# Editing a minibinder against a Blastococcus polyketide cyclase family protein

The binder covers a surface of loops and neighboring strands, mixing aromatic, aliphatic and charged side chains, on a polyketide cyclase/dehydrase/lipid transport protein from Blastococcus colisei. All structures and binding effects here are model predictions, not experimental results.

Target: MAAEETVRCTNAAGFSVAHPADWSVNRGDVLPGCSWFAAEPFTVPEASDVRLADITLSVQPGTDLFARWPDEIARSTVEVGGRPALRVEQVTGPGFYPEGTPITTYVVDLGPARDGDEVLVADTVGLPGSDHDRNVEVLDAMMASLALDGAGRV

Starting 90-residue binder: GVYLELEFESDKTPEEVLEELEKIIKDFNGDLEEFLIDFIAKNLGYKEEDLEVKVGETPKGKFGILAFFDNEEDAKKFVKLFKKFIKENQ

Predicted starting complex, target first:
Amino acid sequence: MAAEETVRCTNAAGFSVAHPADWSVNRGDVLPGCSWFAAEPFTVPEASDVRLADITLSVQPGTDLFARWPDEIARSTVEVGGRPALRVEQVTGPGFYPEGTPITTYVVDLGPARDGDEVLVADTVGLPGSDHDRNVEVLDAMMASLALDGAGRV
Amino acid sequence: GVYLELEFESDKTPEEVLEELEKIIKDFNGDLEEFLIDFIAKNLGYKEEDLEVKVGETPKGKFGILAFFDNEEDAKKFVKLFKKFIKENQ
């Protein structure tokens, strides 16, 4: 068994996660830190209108994300950071991604915030050439490590 | 080869983002996908018939651009050139 070294990073939206120490994480110059995670160095600079990462985390408004998703093949209810959460698997049909693209997404119910209920959406998209099995393992471990520091108290 | 996804992180709807991008390219005769195919072909030397480009709403409800490149260096060049183009034509 290899002892996989992890480090913890904190997102200003009020959560922290542990990720592999040798993965790249966005600096937080544009997006909140702890939003982009990749096994390799990022190929482009961080930007609010560009997304290029193996795993992404973002806090979003609202309960609509718990509705059934297109092309959903599996769903389970889990607990993440002491909160109710869904783990959703999709395999896409024809559309934006190539047909047959697997997607794993966690939606974590963060509860009330200043402007209504919020959710954490954490996902990985298995585009051809990516190591989707590895990315799902890392995503699962990140979610198992999630803590709602400070924000969970308010 | 590698896929590059651009996802526009914005409080704007996918339709609003598309409208803004189409204003920037309005001198081009064609839609955004046709523009991107032409842009990649001209700036990176791809043949238009070999290009795989998709624009539209991602499964998460955001506006996205998806393109396939022979290698990571081409994807990096595309992002640099496209973002420069957008900035210069706003």

Each candidate edits the incumbent, the best binder so far, and is compared with it.

## G56S + I65V

Q: What follows from G56S + I65V, in binder strands 2 and 3?

A: The candidate comes out level in the prediction, so the incumbent stays. Both positions only graze target F96, before and after. Binder P59 gains packing against F96 without evident benefit.

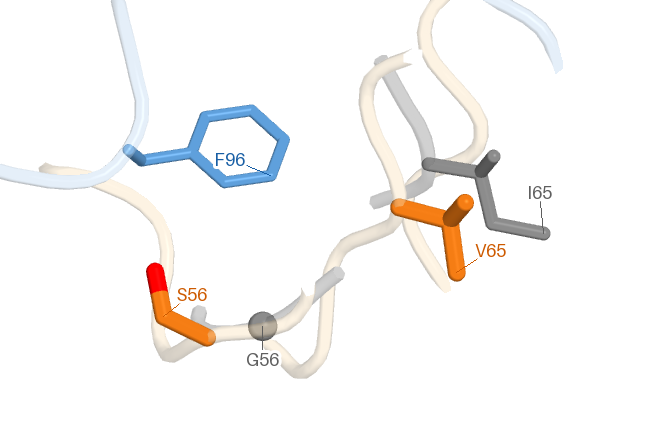
G56S + I65V beside target F96, with old side chains gray, new ones orange and target residues blue. Only one of the repeated predictions is pictured each time, with dashes for its possible hydrogen bonds; the text goes by what most predictions agree on, which may be fewer bonds.

## E7A + G64L

Q: How does E7A + G64L, in strands 1 and 3, fare?

A: It is expected to be a much weaker binder and is discarded. No reliable placement emerges. Alanine cannot form binder E7's salt bridge with target R51, and leucine may crowd a site where glycine just brushes target F96. Either could be responsible.

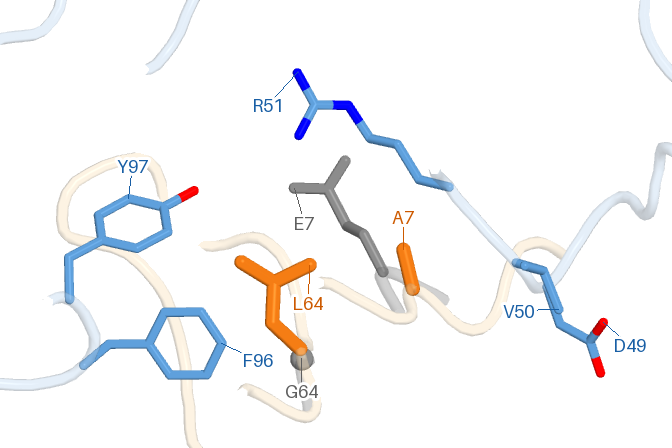
E7A + G64L laid onto the earlier design's pose, with target D49, V50, R51, F96 and Y97.

## F8K + K54W

Q: What does F8K + K54W do?

A: It comes out behind in the prediction and is dropped. Binder loop position 8 makes no consistent target contact either way. In strand 2, lysine packs against target F96, whereas tryptophan only skims G95 and F96, perhaps being too bulky to settle there. Binder E5 also loses its salt bridge to target R51.

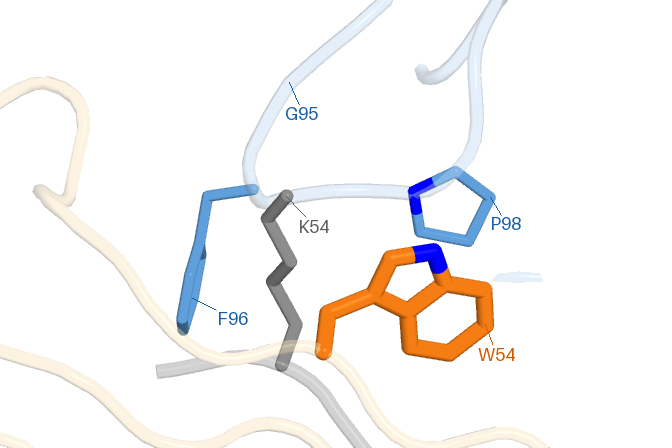
K54W with target G95, F96 and P98.

## K60Q + G64V

Q: Where does K60Q + G64V stand?

A: Far behind in the prediction, so the incumbent remains. The model cannot place it with confidence. Binder K60, in a loop, pairs with target D123 but sits near the like charge of target R51; glutamine removes both effects. Both candidates that enlarge binder G64 lose a dependable pose, suggesting little room there, though neither isolates that edit.

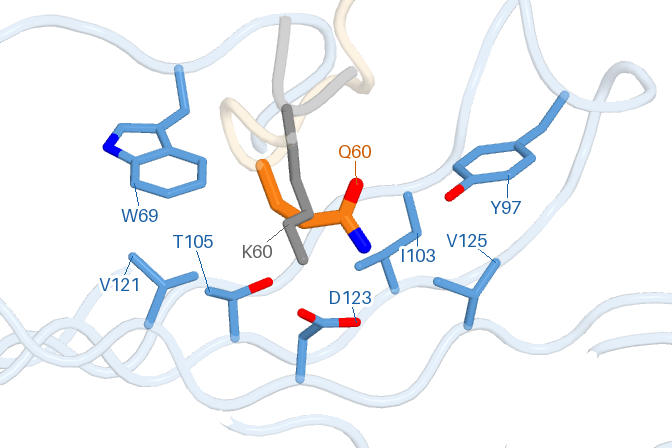
K60Q with target W69, Y97, V121, D123 and nearby residues.

## E5I + K60N

Q: How does E5I + K60N compare?

A: A weaker binder is expected, and neither edit is kept. In strand 1, isoleucine gives up glutamate's salt bridge to target R51 and hydrogen bond to Y97, but bonds backbone to backbone with R51 and packs against R51, F96, Y97 and L127. Binder N60 merely brushes target D123, and binder L66 loses target L127. The lost charge pairs may outweigh the gains.

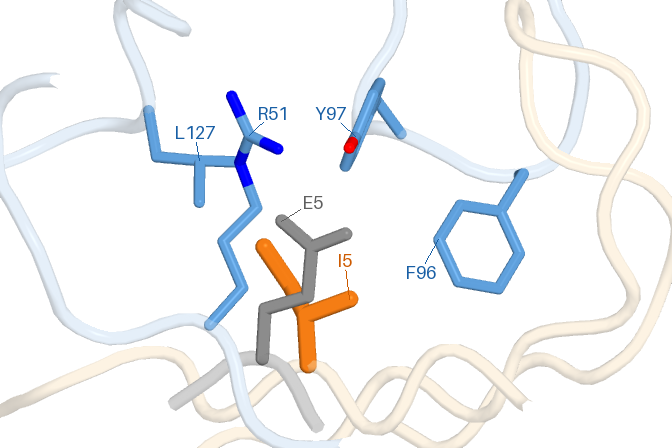
E5I with target R51, F96, Y97 and L127.

## E9R + K54L

Q: What comes of E9R + K54L?

A: The candidate falls behind in the prediction and is set aside. In a binder loop, arginine hydrogen-bonds to target S48's backbone and packs against D49, where glutamate only grazes S48. Binder E72 and K76 gain hydrogen bonds to target T43. However, leucine, like tryptophan, loses position 54's packing on target F96, which may be the greater cost.

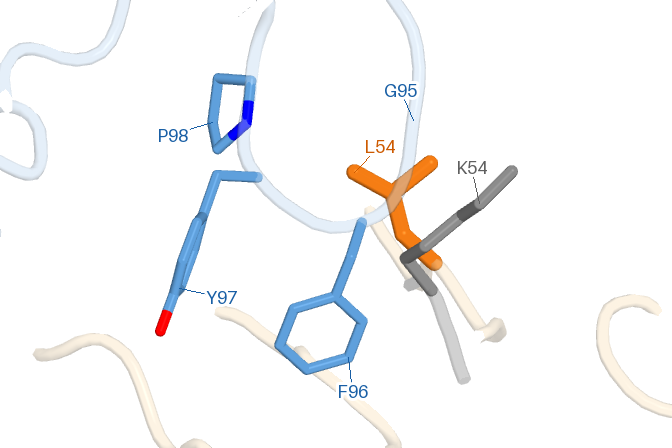
K54L with target G95, F96, Y97 and P98.

## V55Y + K76T

Q: What is the effect of V55Y + K76T, in strand 2 and helix 3?

A: It is expected to be a weaker binder, leaving the incumbent in place. Binder position 55 stays marginal to target F96. Threonine replaces lysine's packing on target T43 with hydrogen bonds to the T43 and V44 backbone and packing on V44 and P45. Binder L6 also reaches target D49. These contacts do not explain the decline.

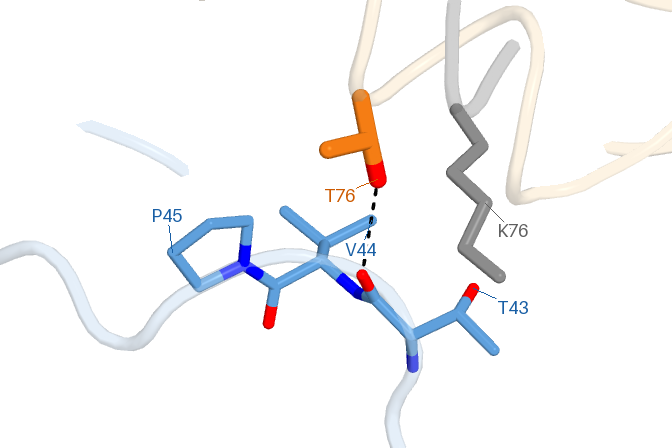
K76T with target T43, V44 and P45.

## L66E + K83F

Q: How does the model judge L66E + K83F?

A: It comes out far behind in the prediction, without a trustworthy pose, and is rejected. Binder L66, in strand 3, packs against target F96, Y97 and L127, a greasy patch where a carboxylate is probably costly. Phenylalanine in helix 3 cannot reproduce binder K83's salt bridge to target D49. Both changes plausibly hurt.

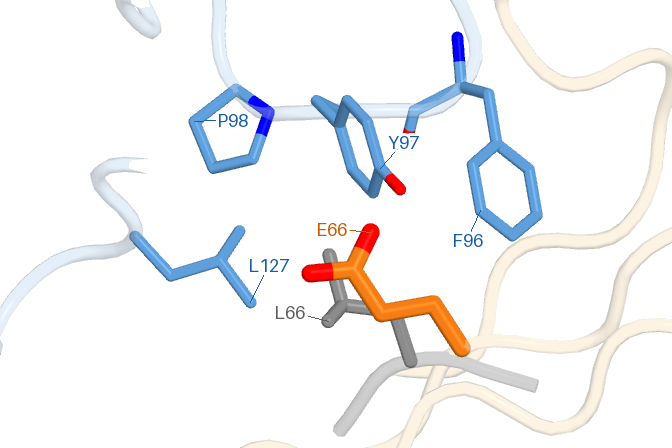
L66E with target F96, Y97, P98 and L127.

## K54S + P59H

Q: What happens with K54S + P59H?

A: The candidate comes out ahead in the prediction and becomes the incumbent. Serine keeps lysine's packing on target F96 and adds a hydrogen bond to its backbone. In the binder loop, proline simply rests against target Y97. Histidine hydrogen-bonds to Y97 and D123, packs against I103, and bonds to Y97 through its own backbone, perhaps using the amide hydrogen proline lacks. The credit cannot be divided.

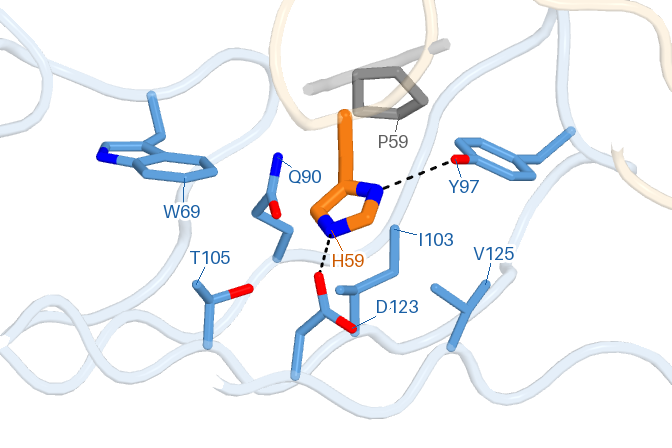
P59H with target Y97, I103, D123 and surrounding residues.

## E5I + H59N

Q: Where does E5I + H59N land?

A: Predicted binding is about unchanged, and the incumbent holds. Asparagine preserves histidine's hydrogen bonds to target Y97 and D123 and its packing on I103, suggesting either can serve. Binder I5 keeps the backbone bond to target R51 that E5 now makes, while trading the salt bridge and Y97 contacts for packing on F96 and L127.

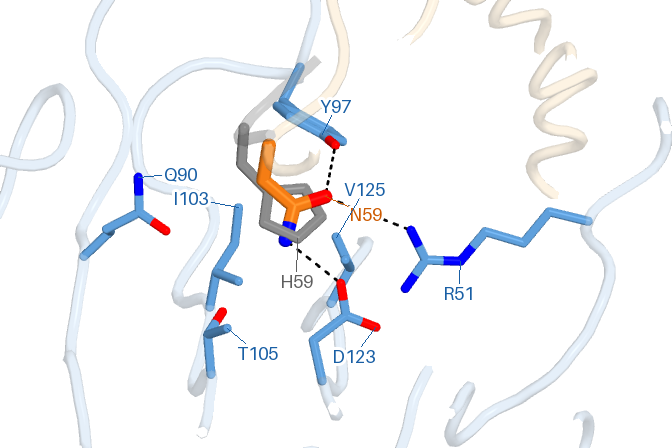
H59N with target Y97, I103, D123 and their neighbors.

## E5I + E72Q

Q: What does E5I + E72Q yield?

A: It is expected to be a stronger binder, and both edits carry forward. Binder I5 retains the backbone bond to target R51 and packs against R51 and F96. In helix 3, glutamate only packs against target T43, whereas glutamine hydrogen-bonds to T43 and to the P41 and T43 backbone. Binder V79 gains target V50. Since E5I brings no gain with its earlier partners, glutamine's ability to donate hydrogen bonds may matter, though it is never tested alone.

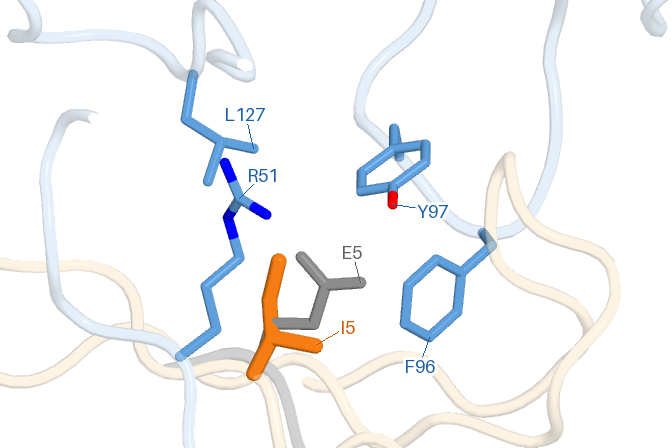
E5I with target R51, F96, Y97 and L127.

## I5L + I65G

Q: How does I5L + I65G perform?

A: This candidate ends up behind in the prediction and is not kept. Leucine matches isoleucine's contacts with target R51 and F96, and binder position 65 still only grazes F96. The contacts offer no explanation, but isoleucine favors strands more than either replacement, so the binder's sheet may suffer.

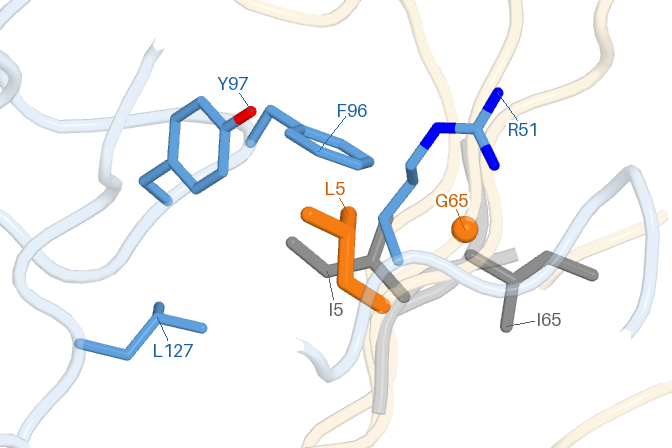
I5L + I65G with target R51, F96, Y97 and L127.

## E57R + K60L

Q: What results from E57R + K60L?

A: A stronger binder is expected, and it becomes the incumbent. Strand 2 position 57 stays peripheral to target F96. Binder K60 by now only brushes its neighbors, including target D123, whereas leucine packs against target W69 and V121. This hydrophobic fit, which glutamine and asparagine are less suited to supply, plausibly helps. Binder I5 also gains target Y97, binder K62 bonds to target Q60, and binder Q72 bonds to target V44's backbone.

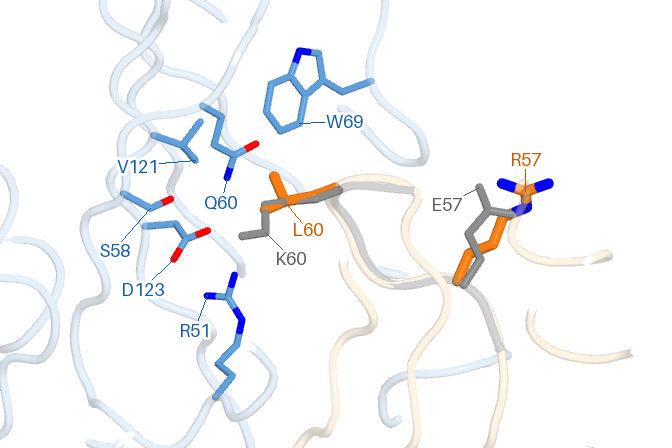
K60L + E57R with target R51, S58, Q60, W69, V121 and D123.

## L4Q + K62T

Q: How does L4Q + K62T, in strands 1 and 3, turn out?

A: It trails far behind in the prediction and is discarded. Either residue at binder position 4 only skims target V50, R51 and L52. Threonine loses lysine's hydrogen bond to target Q60, and binder Q72 and K76 lose contacts with target V44. So large a drop may also reflect a role for leucine in the binder's fold.

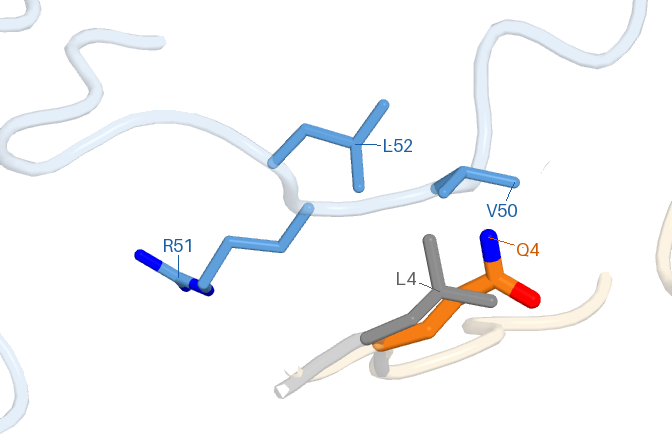
L4Q with target V50, R51 and L52.

## L4E + E7L

Q: What does L4E + E7L do in strand 1?

A: It is expected to be a much weaker binder, so the incumbent stands. Binder E4 gains a salt bridge to target R51, but binder L7 loses glutamate's R51 salt bridge and backbone bond to D49. Binder I5 loses its backbone bond to R51, and binder Y3 leaves target L127 and P128. Moving the charge appears to disturb the whole strand's pairing.

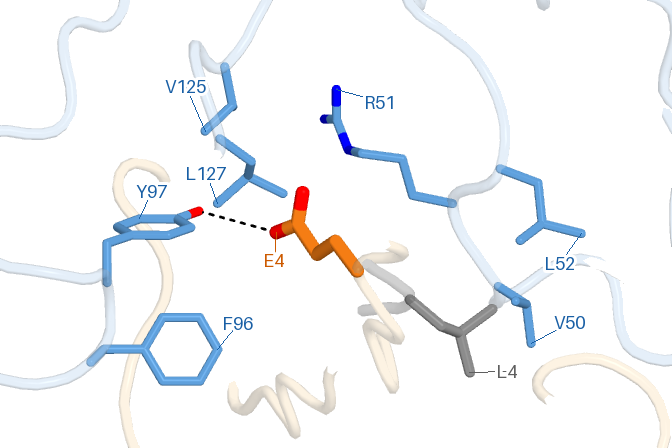
L4E with target V50, R51, L52 and nearby residues.

## The resulting design

The overall best carries E5I + K54S + E57R + P59H + K60L + E72Q. It comes out far ahead of the start in the prediction, with a confidently modelled interface.

Final binder: GVYLILEFESDKTPEEVLEELEKIIKDFNGDLEEFLIDFIAKNLGYKEEDLEVSVGRTHLGKFGILAFFDNQEDAKKFVKLFKKFIKENQ

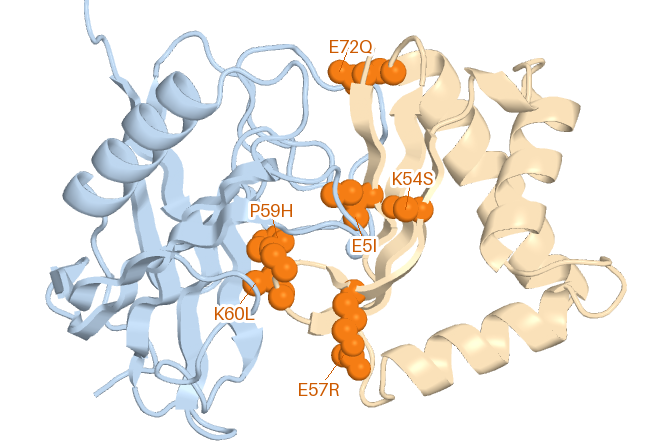
The final complex, with the target pale blue, the binder pale orange and side chains that differ from the start as orange spheres.

## What this target wants

The predictions favor a binder strand pairing with the backbone of target D49 and R51, with binder E7 and K83 supplying complementary charges. Target F96, Y97 and L127 suit hydrophobic packing from binder Y3, I5 and L66, with a small hydrogen-bonding serine at 54. Binder position 59 suits histidine or asparagine, reaching target Y97 and D123, while leucine at 60 covers target W69 and V121. Binder Q72 bonds to the target's P41–V44 loop, and binder K62 to target Q60.

Although every edit is tested with a partner, the predictions argue against enlarging binder G64, large hydrophobic residues at 54, glycine at 65, charge at 66, polar replacements for L4, and removing the charges at 7 or 83.